How does a nanobody hold on to a surface where oily side chains lie among charged ones? Covering a hydrophobic patch is usually favorable, but pulling water away from a nearby charge costs energy unless the binder supplies a partner for it. That is the problem posed by this site on a DUF1330 domain-containing protein from Gammaproteobacteria.

The target sequence is: MNKKGYLLAELTITDPSVFYEDYMTKVKPILKKFEAKFLVATDSPEVIEGERVVPRVIFLEFSSVEKAREFYYSPEYEDIIDFRFKSSSAHLYILDGLPG

The starting nanobody is: QVQLVESGGGLVQAGGSLRLSCAASGFTFSSIMSGWYRQAPGKQRELVAAISSGGVAVYGDSVKGRFTISRGNAKNTVYLQMNSLSVEDTAVYYCARVERLPSDDWEEIFKVYWGQGTQVTVSS

A model of the two together, with the target as the first chain:
């Protein structure tokens, strides 16, 4: 079967109103267009080891790594990404899945 | 009906301490995040500290090591302990609460609530 693609984001939210009410409202239809599936969406990750503070984790699955890139670099996402930048900071990764 | 009430602000000398409180009442749905933000005149509102429903705390770079966010004993109260205050900490401090609202398999509907703000003034 085809290898899946993933997007992992660790977020610190600096403006909850813009992030939750503006950014999330706009990104949801885009994520649906690219058929992203939420595997994890948590504001309380349990840190087992390490000193890095991680207040929110998003983990998305796409049908392929190419699809994940298409989402991130899409004109639709480019139009709204500044809402995320001005309301949060992130470490964000696109990950190629192992064969399945 | 829903209410966020900040208290504990005021005037303090540099090097001093203050403890802010934010009491939440009238809320029906669970909070996924609570926090403290501040805004000085002419500046954008910035994160001071936030705490998730699971107790994970994060801090803005300028307050790390000096400020501590915590939650009260099984209550809807969030505290900000501010130590070693400097004039650069002068701002209006706002409590914020994020609720996840019910949805029919449509995922994440959120609402953000803000308190009225409490003034913190640090004199040299």
């Amino acid at each position: 079967m085809n290898k899946k693609g993933y997007l992992l984001a660790e977020l610190t939210i600096t403006d909850p109103s813009v992030f939750y009410e503006d950014y999330m409202t706009k990104v949801k239809p885009i994520l649906k267009k690219f058929e992203a599936k939420f595997l994890v969406a948590t504001d309380s990750p349990e840190v087992i080891e390490g000193e890095r503070v991680v207040p929110r984790v998003i983990f998305l699955e796409f049908s392929s790594v190419e699809k994940a890139r298409e989402f991130y670099y899409s004109p639709e996402y480019e139009d709204i990404i500044d809402f995320r930048f001005k309301s949060s900071s992130a470490h964000l990764y696109i990950l190629d899945g192992l064969p399945g | 009906q829903v209410q966020l009430v900040e208290s504990g602000g005021g005037l303090v000398q540099a090097g001093g301490s203050l403890r802010l409180s934010c009491a939440a009442s009238g809320f029906t749905f669970s909070s996924i995040m609570s926090g403290w933000y501040r805004q000085a005149p002419g500046k954008q509102r910035e994160l001071v500290a936030a705490i998730s429903s699971g107790g994970v705390a994060v801090y803005g770079d300028s307050v790390k090591g000096r400020f501590t966010i915590s939650r009260g004993n099984a209550k809807n109260t969030v505290y900000l302990q501010m130590n070693s205050l400097s004039v650069e900490d002068t701002a209006v401090y706002y409590c914020a609460r994020v609720e996840r609202l019910p949805s029919d398999d449509w995922e994440e509907i959120f609402k953000v609530y803000w308190g009225q703000g409490t003034q913190v003034t640090v004199s040299s």

The structures and binding outcomes here are all a computer model's predictions, with nothing measured. Each trial ranks one mutation against the working design, the best variant so far. Residues are numbered sequentially along each chain, without an antibody numbering scheme.

What does V112K, a charge in place of a small hydrophobe in the binder's CDR3 loop, do? Predicted binding stays about the same. Valine rests against P16, S17, Y20 and E21 on a target helix. Lysine gives up P16 and Y20 but forms a hydrogen bond to S17 and a salt bridge with E21, while binder M33 and S53 pick up contacts elsewhere. The gains and losses may cancel, and valine stays.

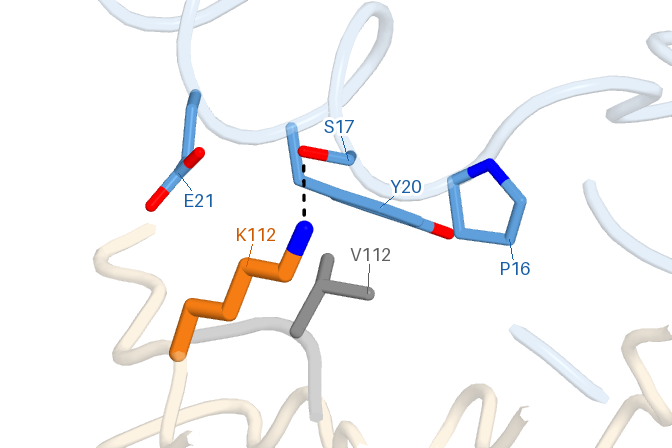
V112K beside target P16, S17, Y20 and E21, with the old side chain gray, the new one orange and target residues blue. These views use one predicted model apiece and draw its polar contacts as dashes; the text counts only contacts that most of the models share.

How does an aromatic ring fare next door, with K111Y? The modelled complex is about as stable as before. Lysine only grazes target E21, and tyrosine finds no lasting partner, so the mutation is dropped.

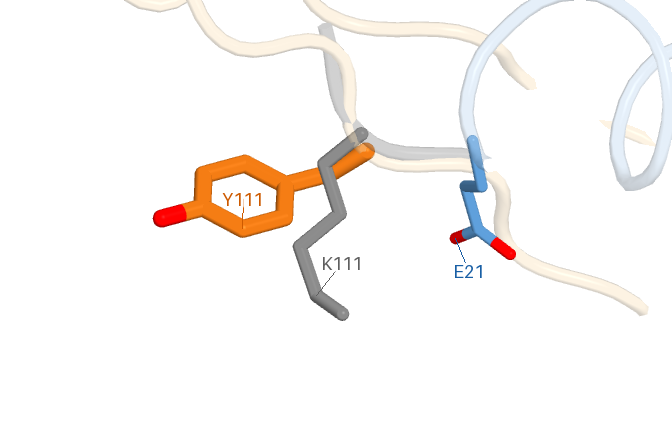
K111Y with target E21.

What happens when S52R puts a long, charged side chain in CDR2? Predicted binding is far weaker. The small serine sits at the edge of target D43 and S44, whereas the arginine variant cannot be placed on the target with confidence. Arginine may be too big for the space, though there is no reliable structure to confirm that. Serine remains.

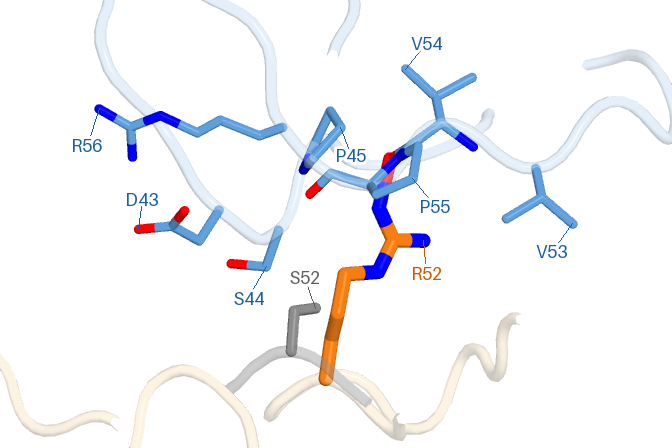
S52R with target residues including D43, S44, P55 and R56.

And arginine further along that loop, as G54R? This leaves predicted binding essentially unchanged. Glycine hardly reaches target S44, while arginine lies against it and makes a hydrogen bond. Such a bond may be worth little more than the ones to water it replaces, and glycine is kept.

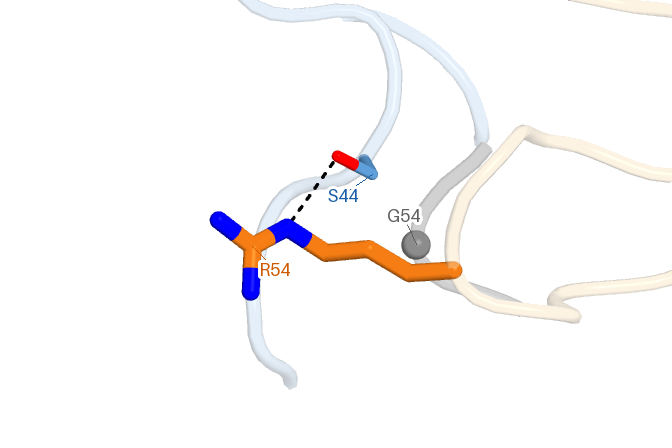
G54R with target S44.

Does it matter if E107L swaps a CDR3 acid for a hydrophobe? Computed stability hardly moves. Glutamate only brushes target K28 and F38. Leucine settles against both, and binder W106 gains contact with target A36, but the extra packing brings no clear benefit and is not carried forward.

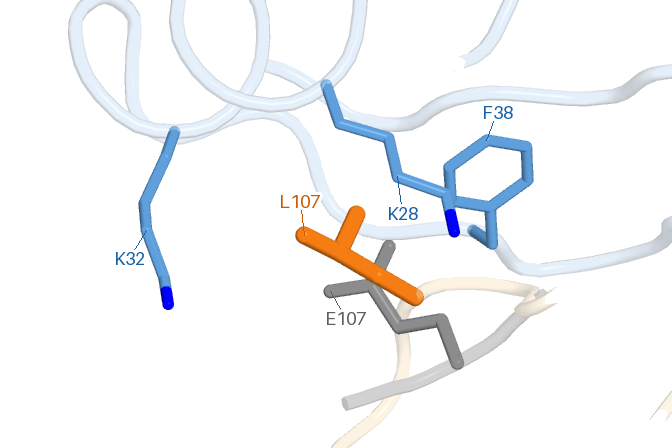
E107L with target K28, K32 and F38.

Back in CDR2, what does S52L do? It is predicted to neither stabilize nor destabilize the complex appreciably. Leucine exchanges serine's faint contacts with target D43 and S44 for packing against P55. The position can evidently hold something larger than serine, but the working design stays as it is.

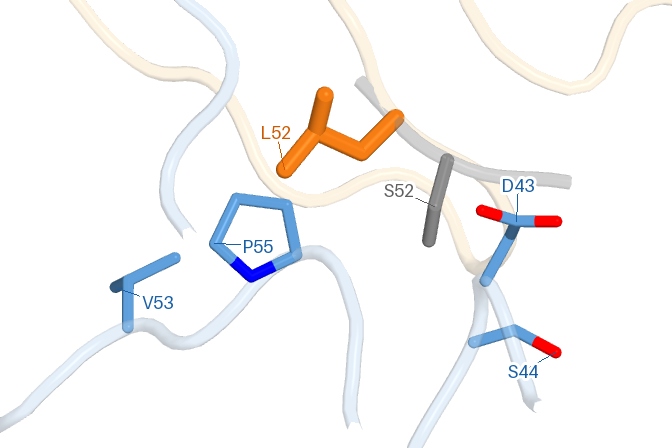
S52L with target D43, S44, V53 and P55.

What about E107Q, which removes the charge but keeps the shape? Predicted binding is much the same. Glutamine leans on target K28, which glutamate only skims. Together with the leucine result, this suggests that the charge contributes little in the current design. Glutamate stays.

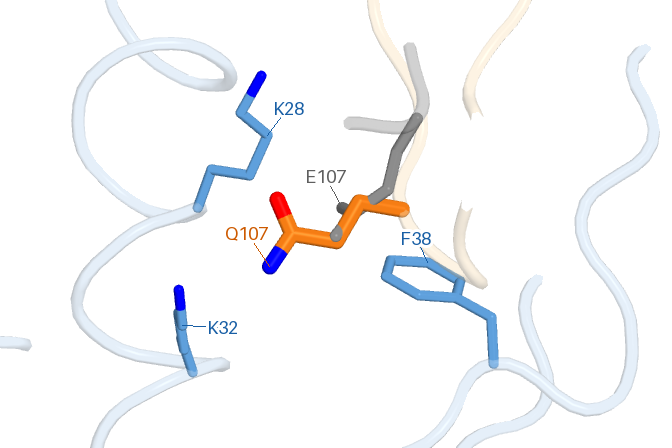
E107Q with target K28, K32 and F38.

Does exchanging one positive side chain for another, K111R, make a difference? The prediction shows almost none. Arginine, like tyrosine, lacks lysine's fleeting contact with target E21 and makes no steady one of its own, although binder S53 gains a hydrogen bond to the backbone of target D43. Position 111 appears peripheral, and lysine is retained.

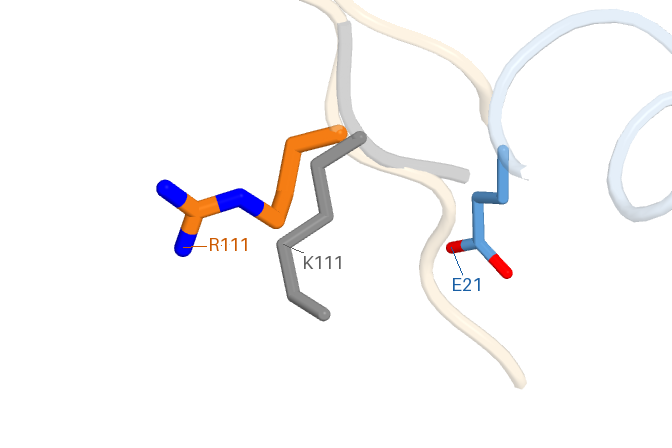
K111R with target E21.

What comes of making a CDR2 valine polar, with V58Q? Predicted binding holds level. Valine lies against target V53 and P55, while glutamine contacts T12 instead. Binder V112 and W114 also gain hydrogen bonds to target E21 and S17, respectively. This looks like a different fit of similar quality, so valine stays.

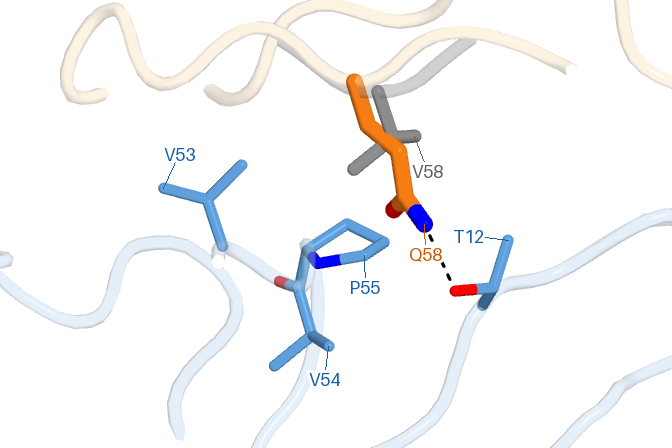
V58Q with target T12, V53, V54 and P55.

How does CDR3 take one extra carbon, in V98L? The mutation is predicted to destabilize the complex and is set aside. Valine sits against target Y20, and with leucine no dependable binding arrangement emerges. One possible reading is that the fit beside this ring is too snug for a longer, differently branched side chain.

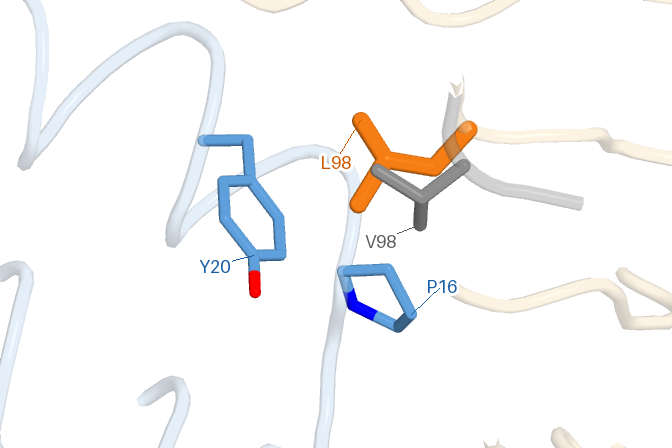
V98L with target P16 and Y20.

What does an added methyl group do in S52T? Predicted binding is stronger, and T52 enters the working design. Serine's marginal contacts with target D43 and S44 give way to an equally marginal one with P55, so the contacts do not explain the gain. An effect on the shape of CDR2 is possible.

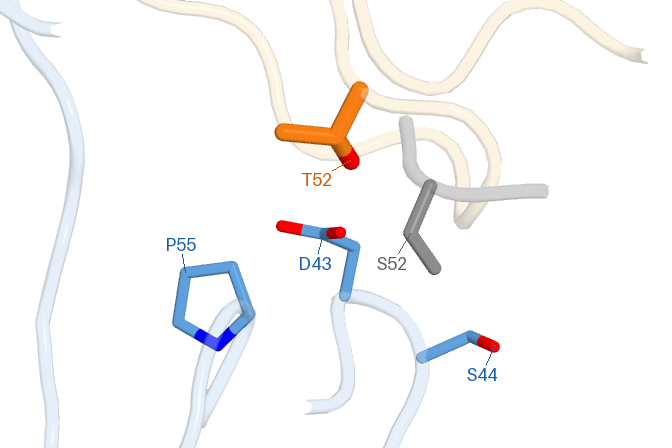
S52T with target D43, S44 and P55.

What follows when I109D replaces a CDR3 hydrophobe with a short acid? It is predicted to stabilize the complex. Isoleucine scarcely meets target K28, but aspartate forms a salt bridge with it. The neighbors engage too: binder W106 packs against target L39, binder E107 pairs with target K32, and binder F110 reaches K28. The new charge pair plausibly anchors the loop along this lysine-bearing helix. D109 joins T52 in the working design.

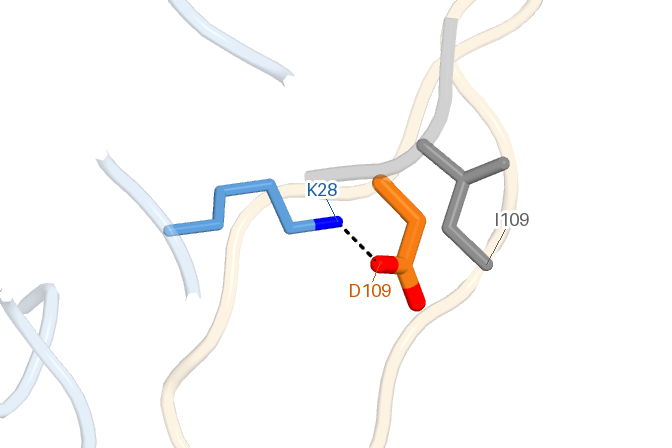
I109D with target K28.

How does a larger ring system fare, with F110W? Predicted binding is stronger, and W110 is carried forward. Tryptophan lies against the same target residues as phenylalanine, Y20, M24 and K28, and binder E107 gains a salt bridge with K28. The broader ring may cover this face of the helix more fully, including the hydrocarbon stem of the lysine.

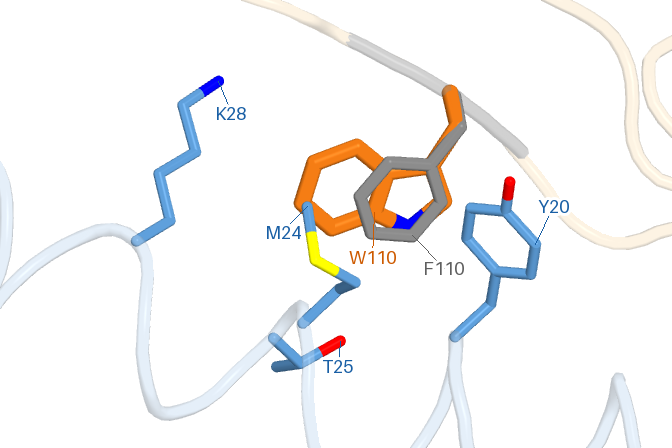
F110W with target Y20, M24, T25 and K28.

What if that ring becomes a phenol, through W110Y? The computed complex is less stable, so tryptophan stays. Tyrosine keeps target Y20 and M24 and adds a hydrogen bond to R56, but lets go of K28. Binder W106 shifts onto target F38, losing its backbone hydrogen bond to that residue and its packing against K37 and L39. The new polar contact seems not to repay the disturbance to the loop.

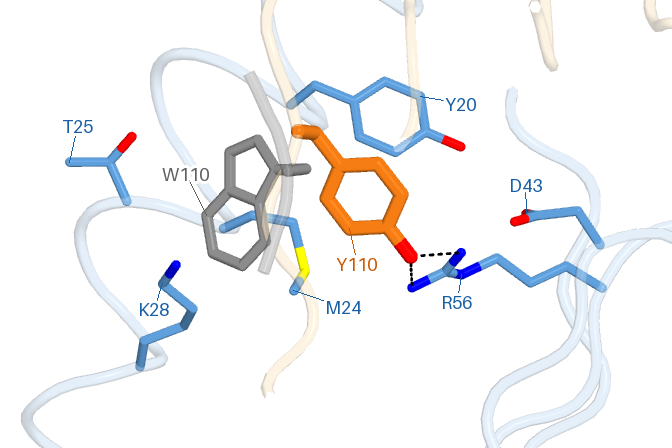
W110Y with target residues including Y20, M24, K28 and R56.

What is the effect of a compact side chain earlier in CDR3, with W106V? Predicted binding is weaker. Tryptophan lies across K37 and L39 on a target strand while its backbone hydrogen-bonds to that of F38. Valine manages only a glancing contact with F38, and a new bond from binder W110 to the backbone of target Y20 does not compensate. The large ring probably helps hold the two backbones together, and it is kept.

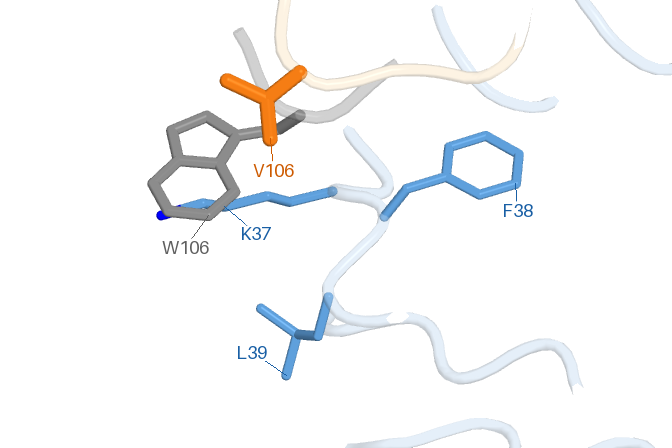
W106V with target K37, F38 and L39.

How does an amide compare with a hydroxyl in CDR2, as T52N? The change is predicted to stabilize the complex, and N52 replaces T52 in the working design. Threonine just brushes target P55, and asparagine just brushes D43 and P55, which is too little to account for the result. A compact polar side chain may suit the loop's conformation.

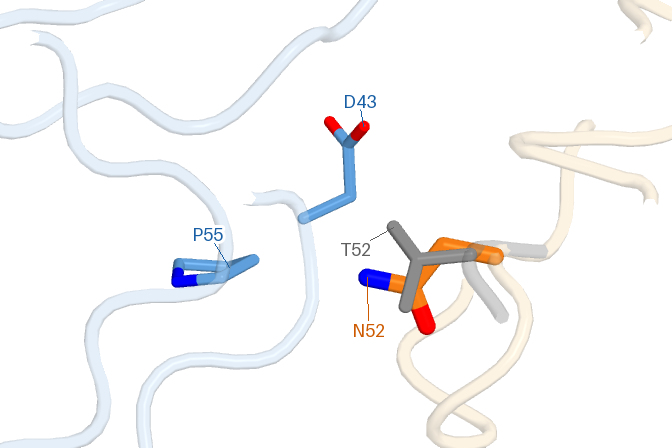
T52N with target D43 and P55.

What does a positive charge do at the adjacent position, with S53K? Binding is predicted to be weaker, and serine stays. Serine makes only light contact with target D43. Lysine is just as loosely engaged with D43 and S44 and forms no salt bridge despite the nearby acid. These contacts leave the loss unexplained.

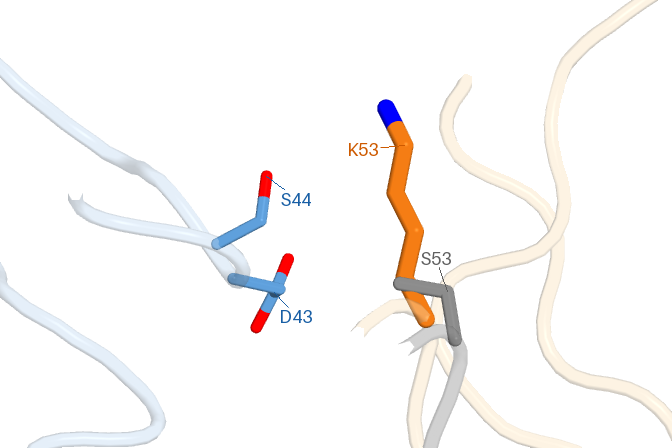
S53K with target D43 and S44.

The best design in the series is S52N+I109D+F110W, with a confidently modelled interface and far stronger predicted binding than the start. Its sequence is: QVQLVESGGGLVQAGGSLRLSCAASGFTFSSIMSGWYRQAPGKQRELVAAINSGGVAVYGDSVKGRFTISRGNAKNTVYLQMNSLSVEDTAVYYCARVERLPSDDWEEDWKVYWGQGTQVTVSS

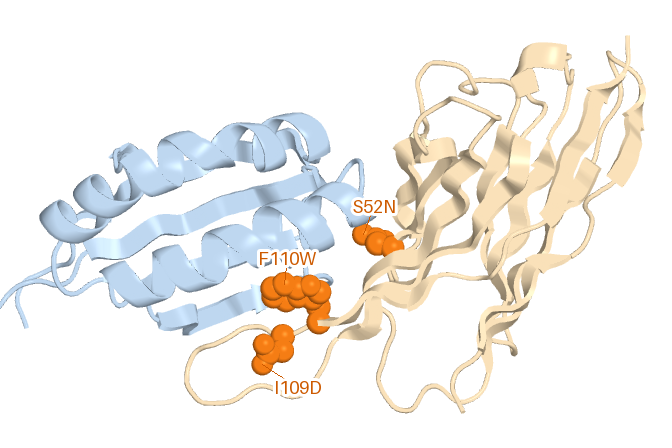
The whole final complex, with the target pale blue, the binder pale orange and the side chains that differ from the start as orange spheres.

The predictions favor a binder whose CDR3 combines large aromatic rings with acids. Tryptophan at 110 covers target Y20, M24, T25 and K28 and outperforms both phenylalanine and tyrosine, while tryptophan at 106 lies along the target strand from K37 to L39. Between them, binder D109 pairs with target K28, E107 with K28 and K32, and E108 with R56. Of these acids, only D109 is shown to help by a mutation of its own. Binder I32, M33, Y37, L47 and W114 extend the interface, though no trial tests them.

Elsewhere the predictions favor modest size: valine at binder position 98 against target Y20, serine at 53, and a compact polar residue at 52, preferably asparagine. They argue against long positive side chains at 52 and 53, leucine at 98, and shrinking either CDR3 tryptophan. The mutations tried at 54, 58, 107, 111 and 112 leave predicted binding about level even when they add contacts, so a new contact alone is a poor reason to keep a mutation.